# Substitutions in a minibinder against a DUF402 protein

The target is a DUF402 domain-containing protein from unclassified Chloroflexota.

Target sequence: MQSSEEFTVHKLDFQGHEVWRYAGRVLARHASSLTLEAVFDHDDEEFFGLRLQRGDRFVETYYIDRWYNVFAIYDGEQGGLKGWYCNIARPARIEANDLFAEDLALDLIVDRRGKWWVADEAEFEALPITKDDRRRASEALTELQRLASARAGPFSAQA

Starting binder, 93 residues: MDRDYSKFDMSRKERRQARRILRLLKRAERNPDDPEKQRSYAREIEDIIFRNDFSSKVKLFGYEILEEFEHGELHRVRSRLKWALLFGSQSVQ

Computed backbone of the complex, before any changes:
């Protein structure tokens, strides 16, 4: 068990096989969500239409009861919000200081004005997942789009 | 706090090449019934890895995804590249 407030995030594919892992520092823990911090440490200028710069902070909220996670991205120097990266995934599972999330390909990117765009729709359409999983993933994307347009939930001024 | 849990750090050029590989994956997904094209895409991926001056860790990662691509695990390759591009090597302060 780690002595610091740190989680290991296990990003899994749709079959539950791990494809990546990273560490995040705990910012907040609630009954149905966990919020972690990671710092962007690359000099890449664009990713999914968002400008990411070294030092930018990812404030990542994972939900155990929703089919998405939401990363709020903050400018590392000025502290201002740049936008959000949202990943459609099966609800996260937490075991001790490990978090597991099964990625379903769809991503929603939201700029700070609330304009959004969807990534990887073709990959999602091709995934051999159940009708129920497909329905839940599609409903999750629709909900995120609605929330983003309304500047509500994870996209409110403080999210 | 250690900034490293990540296995490697990708430079701007390395990340650009990873995005090229993602575009090749999309073409492979659109041509599932053409083995010659699949082999051609694999050769392009290998050329990207071989011909660029990548760090040792990035080259190792590249050859891992090439092997997965050659075994037809395209959704796994895409997911690994996506998360590597978001959360490659990062320090936590």
């Amino acid at each position: 068990m780690q002595s610091s407030e740190e989680f290991t995030v296990h990003k899994l594919d749709f079959q539950g096989h791990e494809v990546w892992r990273y560490a995040g520092r705990v910012l907040a823990r609630h009954a149905s969500s966990l919020t972690l911090e990671a710092v962007f440490d690359h000099d890449d200028e664009e990713f999914f239409g968002l400008r990411l710069q070294r030092g930018d902070r990812f404030v990542e909220t994972y939900y155990i009861d929703r089919w998405y996670n939401v990363f709020a991205i903050y400018d590392g120097e000025q502290g201002g919000l740049k936008g959000w990266y949202c990943n459609i995934a099966r609800p996260a599972r937490i075991e001790a200081n490990d978090l597991f999330a099964e990625d379903l390909a769809l991503d929603l990117i939201v700029d700070r004005r609330g304009k959004w765009w969807v990534a990887d729709e073709a990959e999602f359409e091709a995934l051999p997942i159940t009708k129920d999983d497909r329905r839940r993933a599609s409903e999750a994307l629709t909900e995120l789009q609605r929330l983003a347009s309304a500047r509500a939930g994870p996209f409110s001024a403080q999210a | 706090m250690d900034r490293d849990y990540s296995k490697f750090d990708m430079s701007r050029k390395e990340r650009r090449q990873a995005r090229r590989i993602l575009r090749l994956l999309k073409r492979a997904e659109r041509n599932p019934d053409d083995p010659e094209k699949q082999r051609s895409y694999a050769r392009e991926i290998e050329d990207i890895i071989f011909r660029n001056d990548f760090s040792s860790k990035v080259k190792l990662f590249g050859y891992e995804i090439l092997e997965e691509f050659e075994h037809g695990e395209l959704h796994r390759v895409r997911s690994r590249l996506k998360w590597a591009l978001l959360f490659g090597s990062q320090s936590v302060q």

All structures and binding outcomes here are computed predictions rather than measurements.

## 1. S91T

The S91T mutant is predicted to perform on par with the starting design, our first reference. Neither serine nor threonine at this binder loop position keeps a lasting hold on the target, so the extra methyl group seems to matter little. The reference stays.

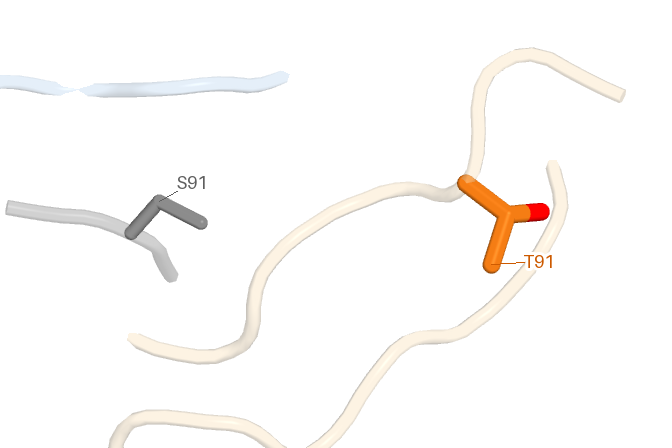
S91T with the old binder laid onto the new pose, the old side chain gray and the new orange; target residues, blue in close-ups, are too distant to draw. These views use one predicted model apiece and draw its polar contacts as dashes; the discussion ignores those that don't recur across predictions.

## 2. R3L/L86E

With R3L/L86E installed, the binder is predicted to be far inferior, and both substitutions are dropped. The mutant cannot be placed reliably on the target. Binder R3, in a loop, had no lasting contact, whereas L86 in helix 4 rested against target F47. A carboxylate beside that aromatic ring is the likelier problem, though neither change is tested alone.

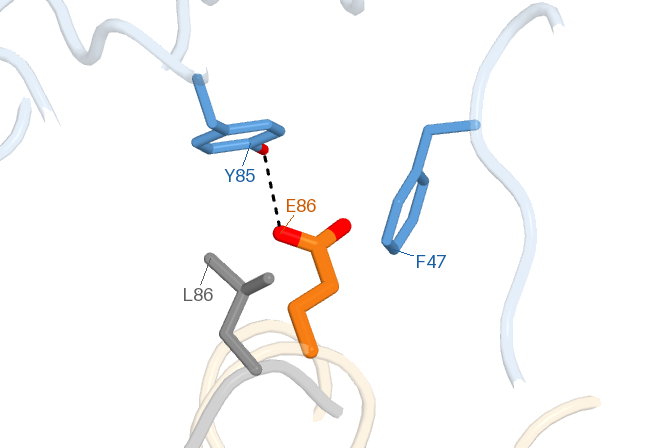
L86E with target F47 and Y85.

## 3. R12H

R12H brings no predicted change in binding and is not kept. Binder R12, in helix 1, only grazes target D43, and the shorter histidine loses even that. There was apparently little to lose.

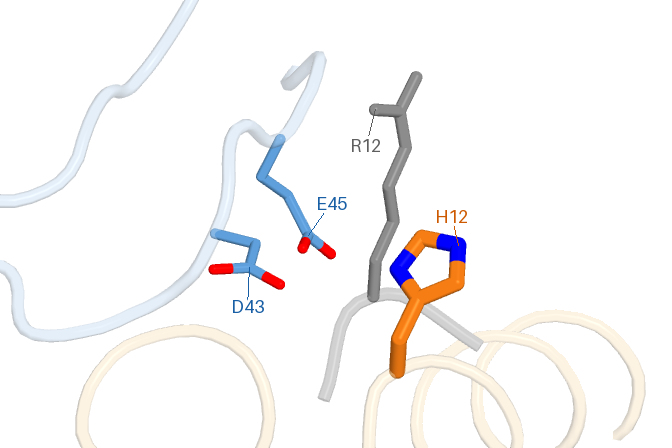
R12H with target D43 and E45.

## 4. Y5I/R12K/R78L

Next is Y5I/R12K/R78L, which leaves predicted binding essentially unaffected. The binder's loop residue 5 trades a glancing contact with target R21 for packing against W20, and K12 forms a salt bridge with target D43. In helix 4, R78L gives up salt bridges to target D120 and E123, leaving nonpolar contact with E123, while binder K26 picks up D120. Gains and losses may cancel, and the reference stands.

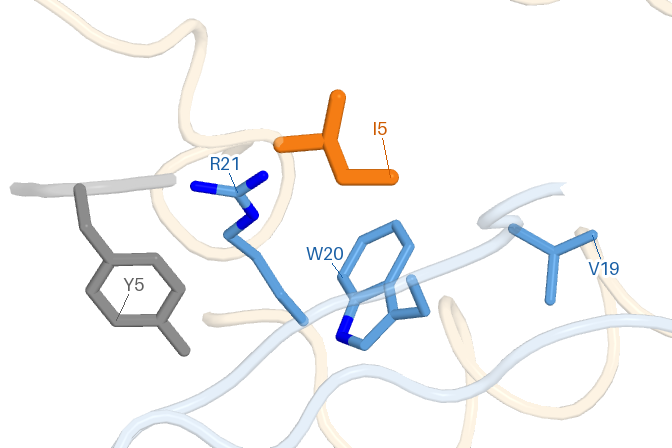
Y5I with target V19, W20 and R21, the old binder laid onto the new pose.

## 5. R3M/W83L/F87Q

With R3M/W83L/F87Q in place, predicted binding is weaker than for the reference, and no dependable pose emerges. Binder R3 had no lasting contact, but the two helix 4 residues had plenty: W83 lay against target K11, W20 and F71, and F87 against Y22, A38, F58 and F71. Shrinking one and making the other polar probably leaves this largely aromatic surface poorly covered, although their effects cannot be separated. Nothing is kept.

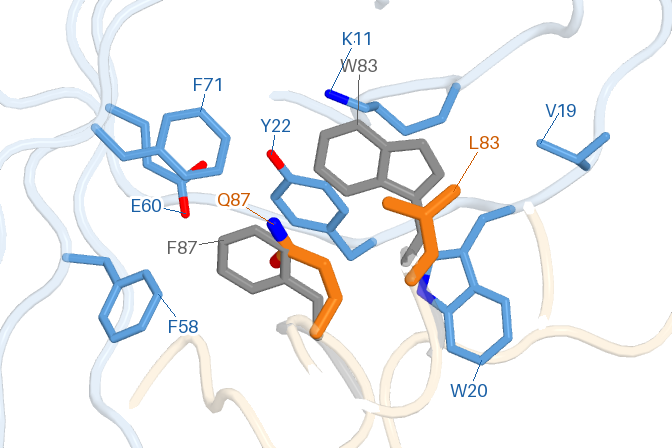
F87Q and W83L with target K11, V19, W20, Y22, F58, E60 and F71.

## 6. Q90M

Swap in Q90M and the binder ends up far stronger in the prediction, making this the new reference. Glutamine, in the loop after helix 4, only brushed target D41 and H42. Methionine settles against target A38, V39, F40 and F58, where a flexible, nonpolar chain can plausibly be buried without the cost of stripping water from an amide.

The contacts change elsewhere too. Binder R78 loses its salt bridges to target D120 and E123, while K26 engages both residues and R30 meets A122.

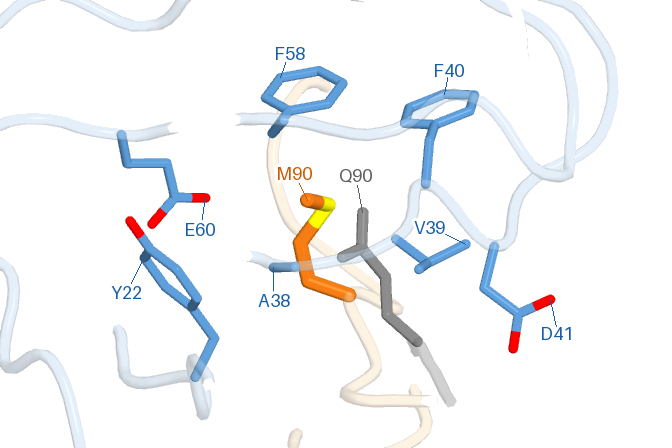
Q90M with target Y22, A38, V39, F40, D41, F58 and E60.

## 7. H75Q/L86V

The H75Q/L86V mutant is predicted to perform about as well as the reference and is not adopted. Both positions are in helix 4. Binder Q75 retains target F14 and L127 but loses A126 and P128. At 86, leucine's contact with target Y85 gives way to valine's with F47. Together with mutant 2, this suggests that 86 can vary in size if it stays nonpolar.

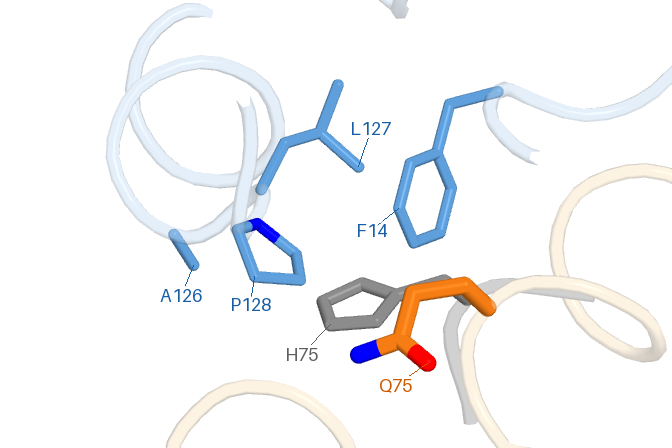
H75Q with target F14, A126, L127 and P128.

## 8. F8G/G88F/S91A

With F8G/G88F/S91A installed, the binder is expected to be equivalent, so the reference remains. Glycine at binder loop position 8 loses target W20, but the new F88 in helix 4 leans against it, perhaps compensating. Binder residue 91 now has a backbone hydrogen bond to target V39 as either serine or alanine, since that bond needs no side chain.

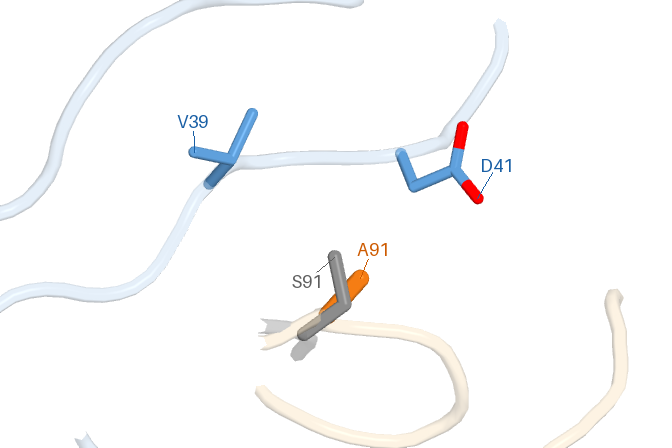
S91A with target V39 and D41.

## 9. M10H/S89R/M90I

M10H/S89R/M90I gives a much worse predicted binder and is set aside. Binder loop residue 10 skims target H42 either way. R89, at the end of helix 4, keeps the backbone bond to target D41 and adds a salt bridge, but loses H42. Binder I90 touches target Y22 and A38 while giving up V39, F40 and F58. The shorter, branched isoleucine may lack methionine's reach, though the other substitutions could share the blame.

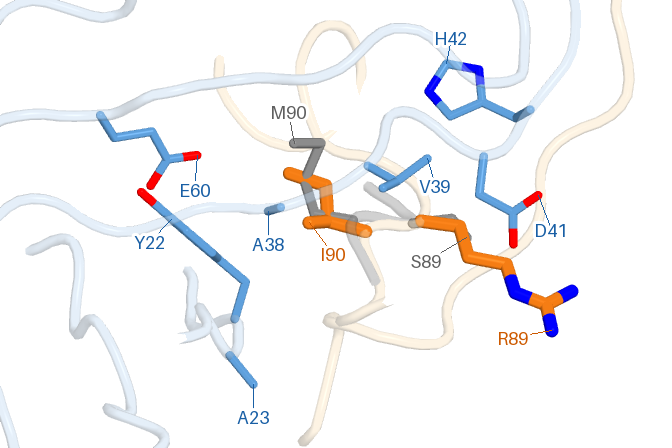
M90I and S89R with target Y22, A23, A38, V39, D41, H42 and E60.

## 10. K26R/M90Q

Here the substitutions are K26R/M90Q, and predicted binding is greatly diminished, so neither is kept. The pose shifts. Binder Q90 leaves the nonpolar patch and merely grazes target A23, while R26 in helix 1 loses the lysine's contacts with target D120 and E123. Undoing the large gain of mutant 6 probably accounts for much of the drop.

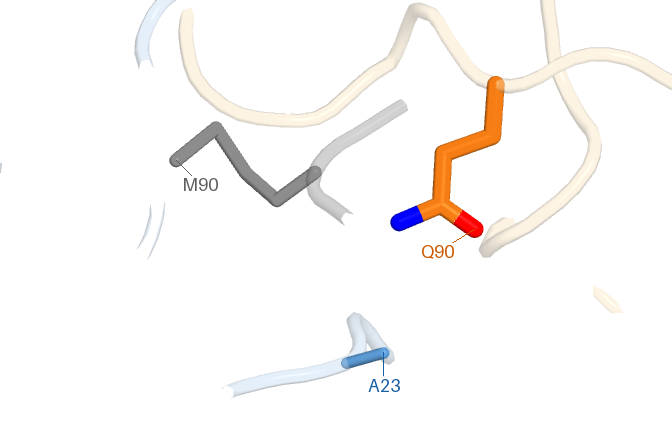
M90Q with target A23, the old binder laid onto the new pose.

## 11. K26R

With only K26R in place, predicted binding is weaker than for the reference, though less so than in mutant 10. The arginine still pairs with target D120 but no longer lies against E123. Binder R30 loses target A122 and E123, while R78 regains its bridges to D120 and E123. The bulkier guanidinium may disturb how helix 1 meets this acidic patch, despite the unchanged charge. Lysine stays.

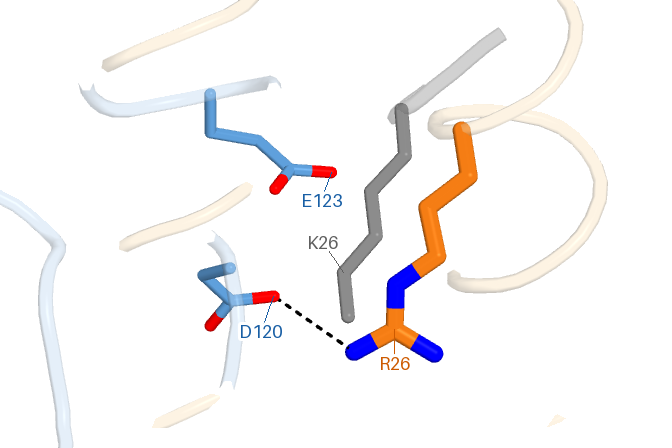
K26R with target D120 and E123.

## 12. R12E

Swap in R12E and the modelled binder ends up weaker, so arginine is retained. Binder R12 only brushed target D43 and D44, and glutamate makes no lasting contact. Histidine was tolerated here, as was lysine in combination, so the likely cause is a negative charge facing an acidic loop. Repulsion can act without direct contact.

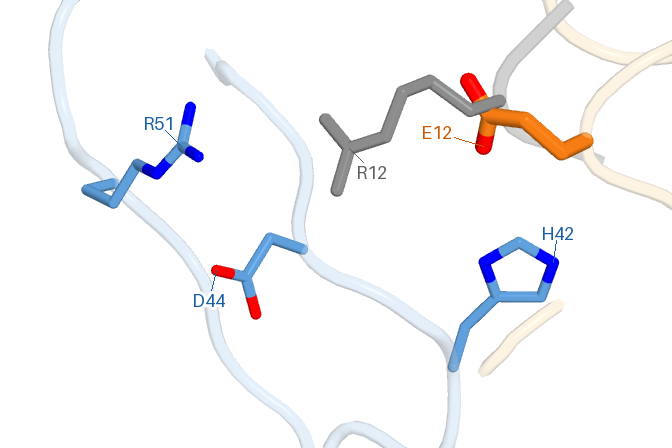
R12E with target H42, D44 and R51.

## 13. D9K/R23E/F50E

The D9K/R23E/F50E mutant is predicted to outperform the reference and replaces it. Binder loop residue 9 had no lasting contact as aspartate, but as lysine it forms a salt bridge with target D41. Positions 23 and 50, in binder helices 1 and 2, stay off the interface. Binder R76 also trades a backbone bond to target E18 for contacts with D13, Q15 and H17. The charge reversal at 9 is the most direct explanation, but it is not isolated.

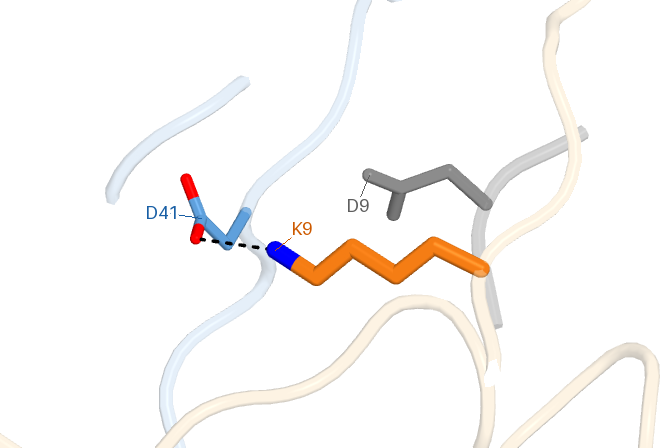
D9K with target D41.

## 14. S6Q/R15A/E29G

With S6Q/R15A/E29G installed, the binder is expected to be far inferior, and the reference holds. Binder Q6, in the opening loop, gains only faint contact with target R21 and Y22. In helix 1, R15A removes a salt bridge to target E45 and most of the contact with H42. E29G relieves a like-charge encounter with target E123 but also loses its packing there, as do binder K26 and R30. The lost bridge and a helix loosened by glycine are both plausible causes.

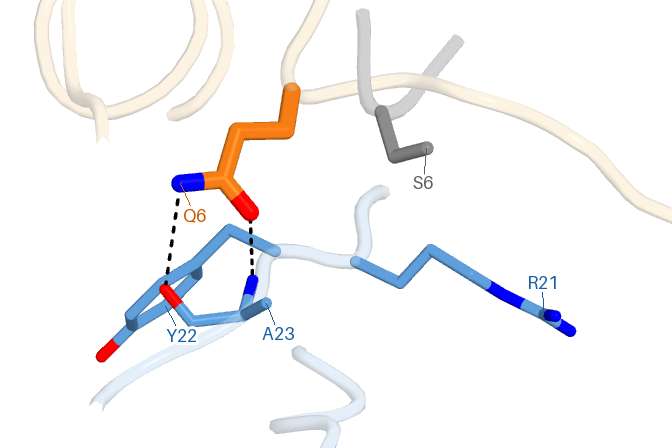
S6Q with target R21, Y22 and A23.

## 15. R76L/L85D

R76L/L85D yields a far worse predicted binder and is discarded. Both changes are in helix 4. Binder R76 had a salt bridge to target D13 and hydrogen bonds to Q15 and H17, whereas leucine only rests against V19. Binder L85 had no lasting contact, but aspartate puts a negative charge near target E45. Either the lost polar network or the new repulsion could be responsible.

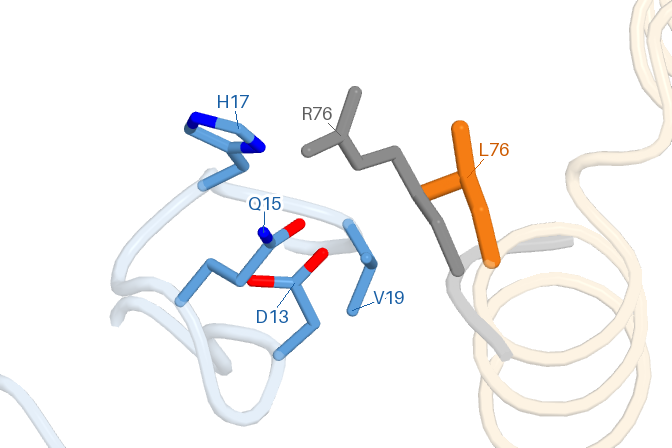
R76L with target D13, Q15, H17 and V19.

## 16. F8L/R78A/Q93E

Now comes F8L/R78A/Q93E, with predicted binding essentially unaffected. Binder L8 loses target W20, A78 loses a salt bridge to D103 and contact with E123, and the terminal E93 lets go of R25 and V39. The contacts do not explain why this costs so little. The reference is unchanged.

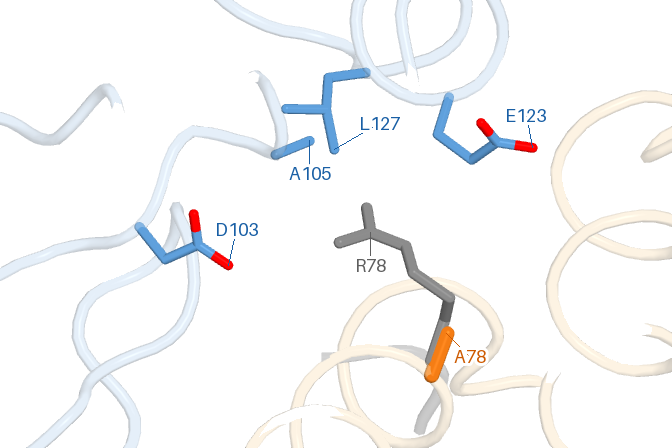
R78A with target D103, A105, E123 and L127.

## 17. F8L/F87I

With F8L/F87I in place, predicted binding is stronger than for the reference, and both substitutions are kept. Binder L8 again loses target W20, while I87 touches the same target residues as the phenylalanine did: K11, W20, Y22 and F71. Nearby, binder K82 trades its salt bridge to target D120 for one to D103. Isoleucine may fit this aromatic surface more comfortably while staying nonpolar. F8L also appeared in the neutral mutant 16, which hints at F87I as the cause without isolating it.

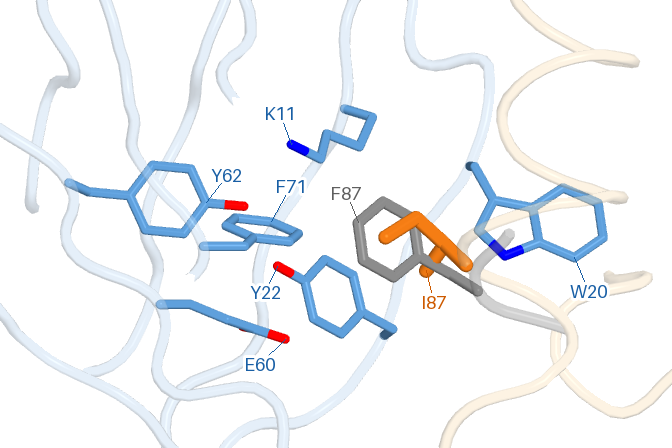
F87I with target K11, W20, Y22, E60, Y62 and F71.

## What this target wants

The best design overall is mutant 17, carrying F8L/D9K/R23E/F50E/F87I/Q90M. Its interface is modelled with confidence, and it is predicted to bind far better than the start.

Final sequence: MDRDYSKLKMSRKERRQARRILELLKRAERNPDDPEKQRSYAREIEDIIERNDFSSKVKLFGYEILEEFEHGELHRVRSRLKWALLIGSMSVQ

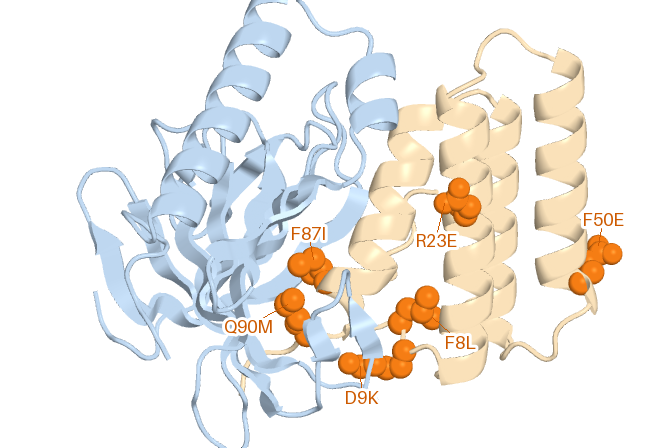
The final complex, with the target pale blue, the binder pale orange and side chains that differ from the start as orange spheres.

The predictions favor a nonpolar core built on helix 4 and the following loop. Binder W83 and I87 cover the target around K11, W20, Y22 and F71, L86 meets F47 and Y85, and M90 reaches A38 and F58. Methionine at 90 has the clearest support. Binder residues 89 and 91 add backbone hydrogen bonds to target D41 and V39.

Around that core, the models favor positive side chains facing the target's acids: binder K9 with D41, R15 and R19 with E45, K26 with D120, R30 with E123, R76 with D13, and K82 with D103 and D107. Lysine is preferred to arginine at 26, while binder positions 8, 78 and 91 appear forgiving.

The predictions argue against glutamine at binder position 90 and glutamate at 12. On evidence from combined substitutions only, they also disfavor polar residues at 86 or 87, a smaller residue at 83, isoleucine at 90, aspartate at 85, and removing the arginines at 15 or 76.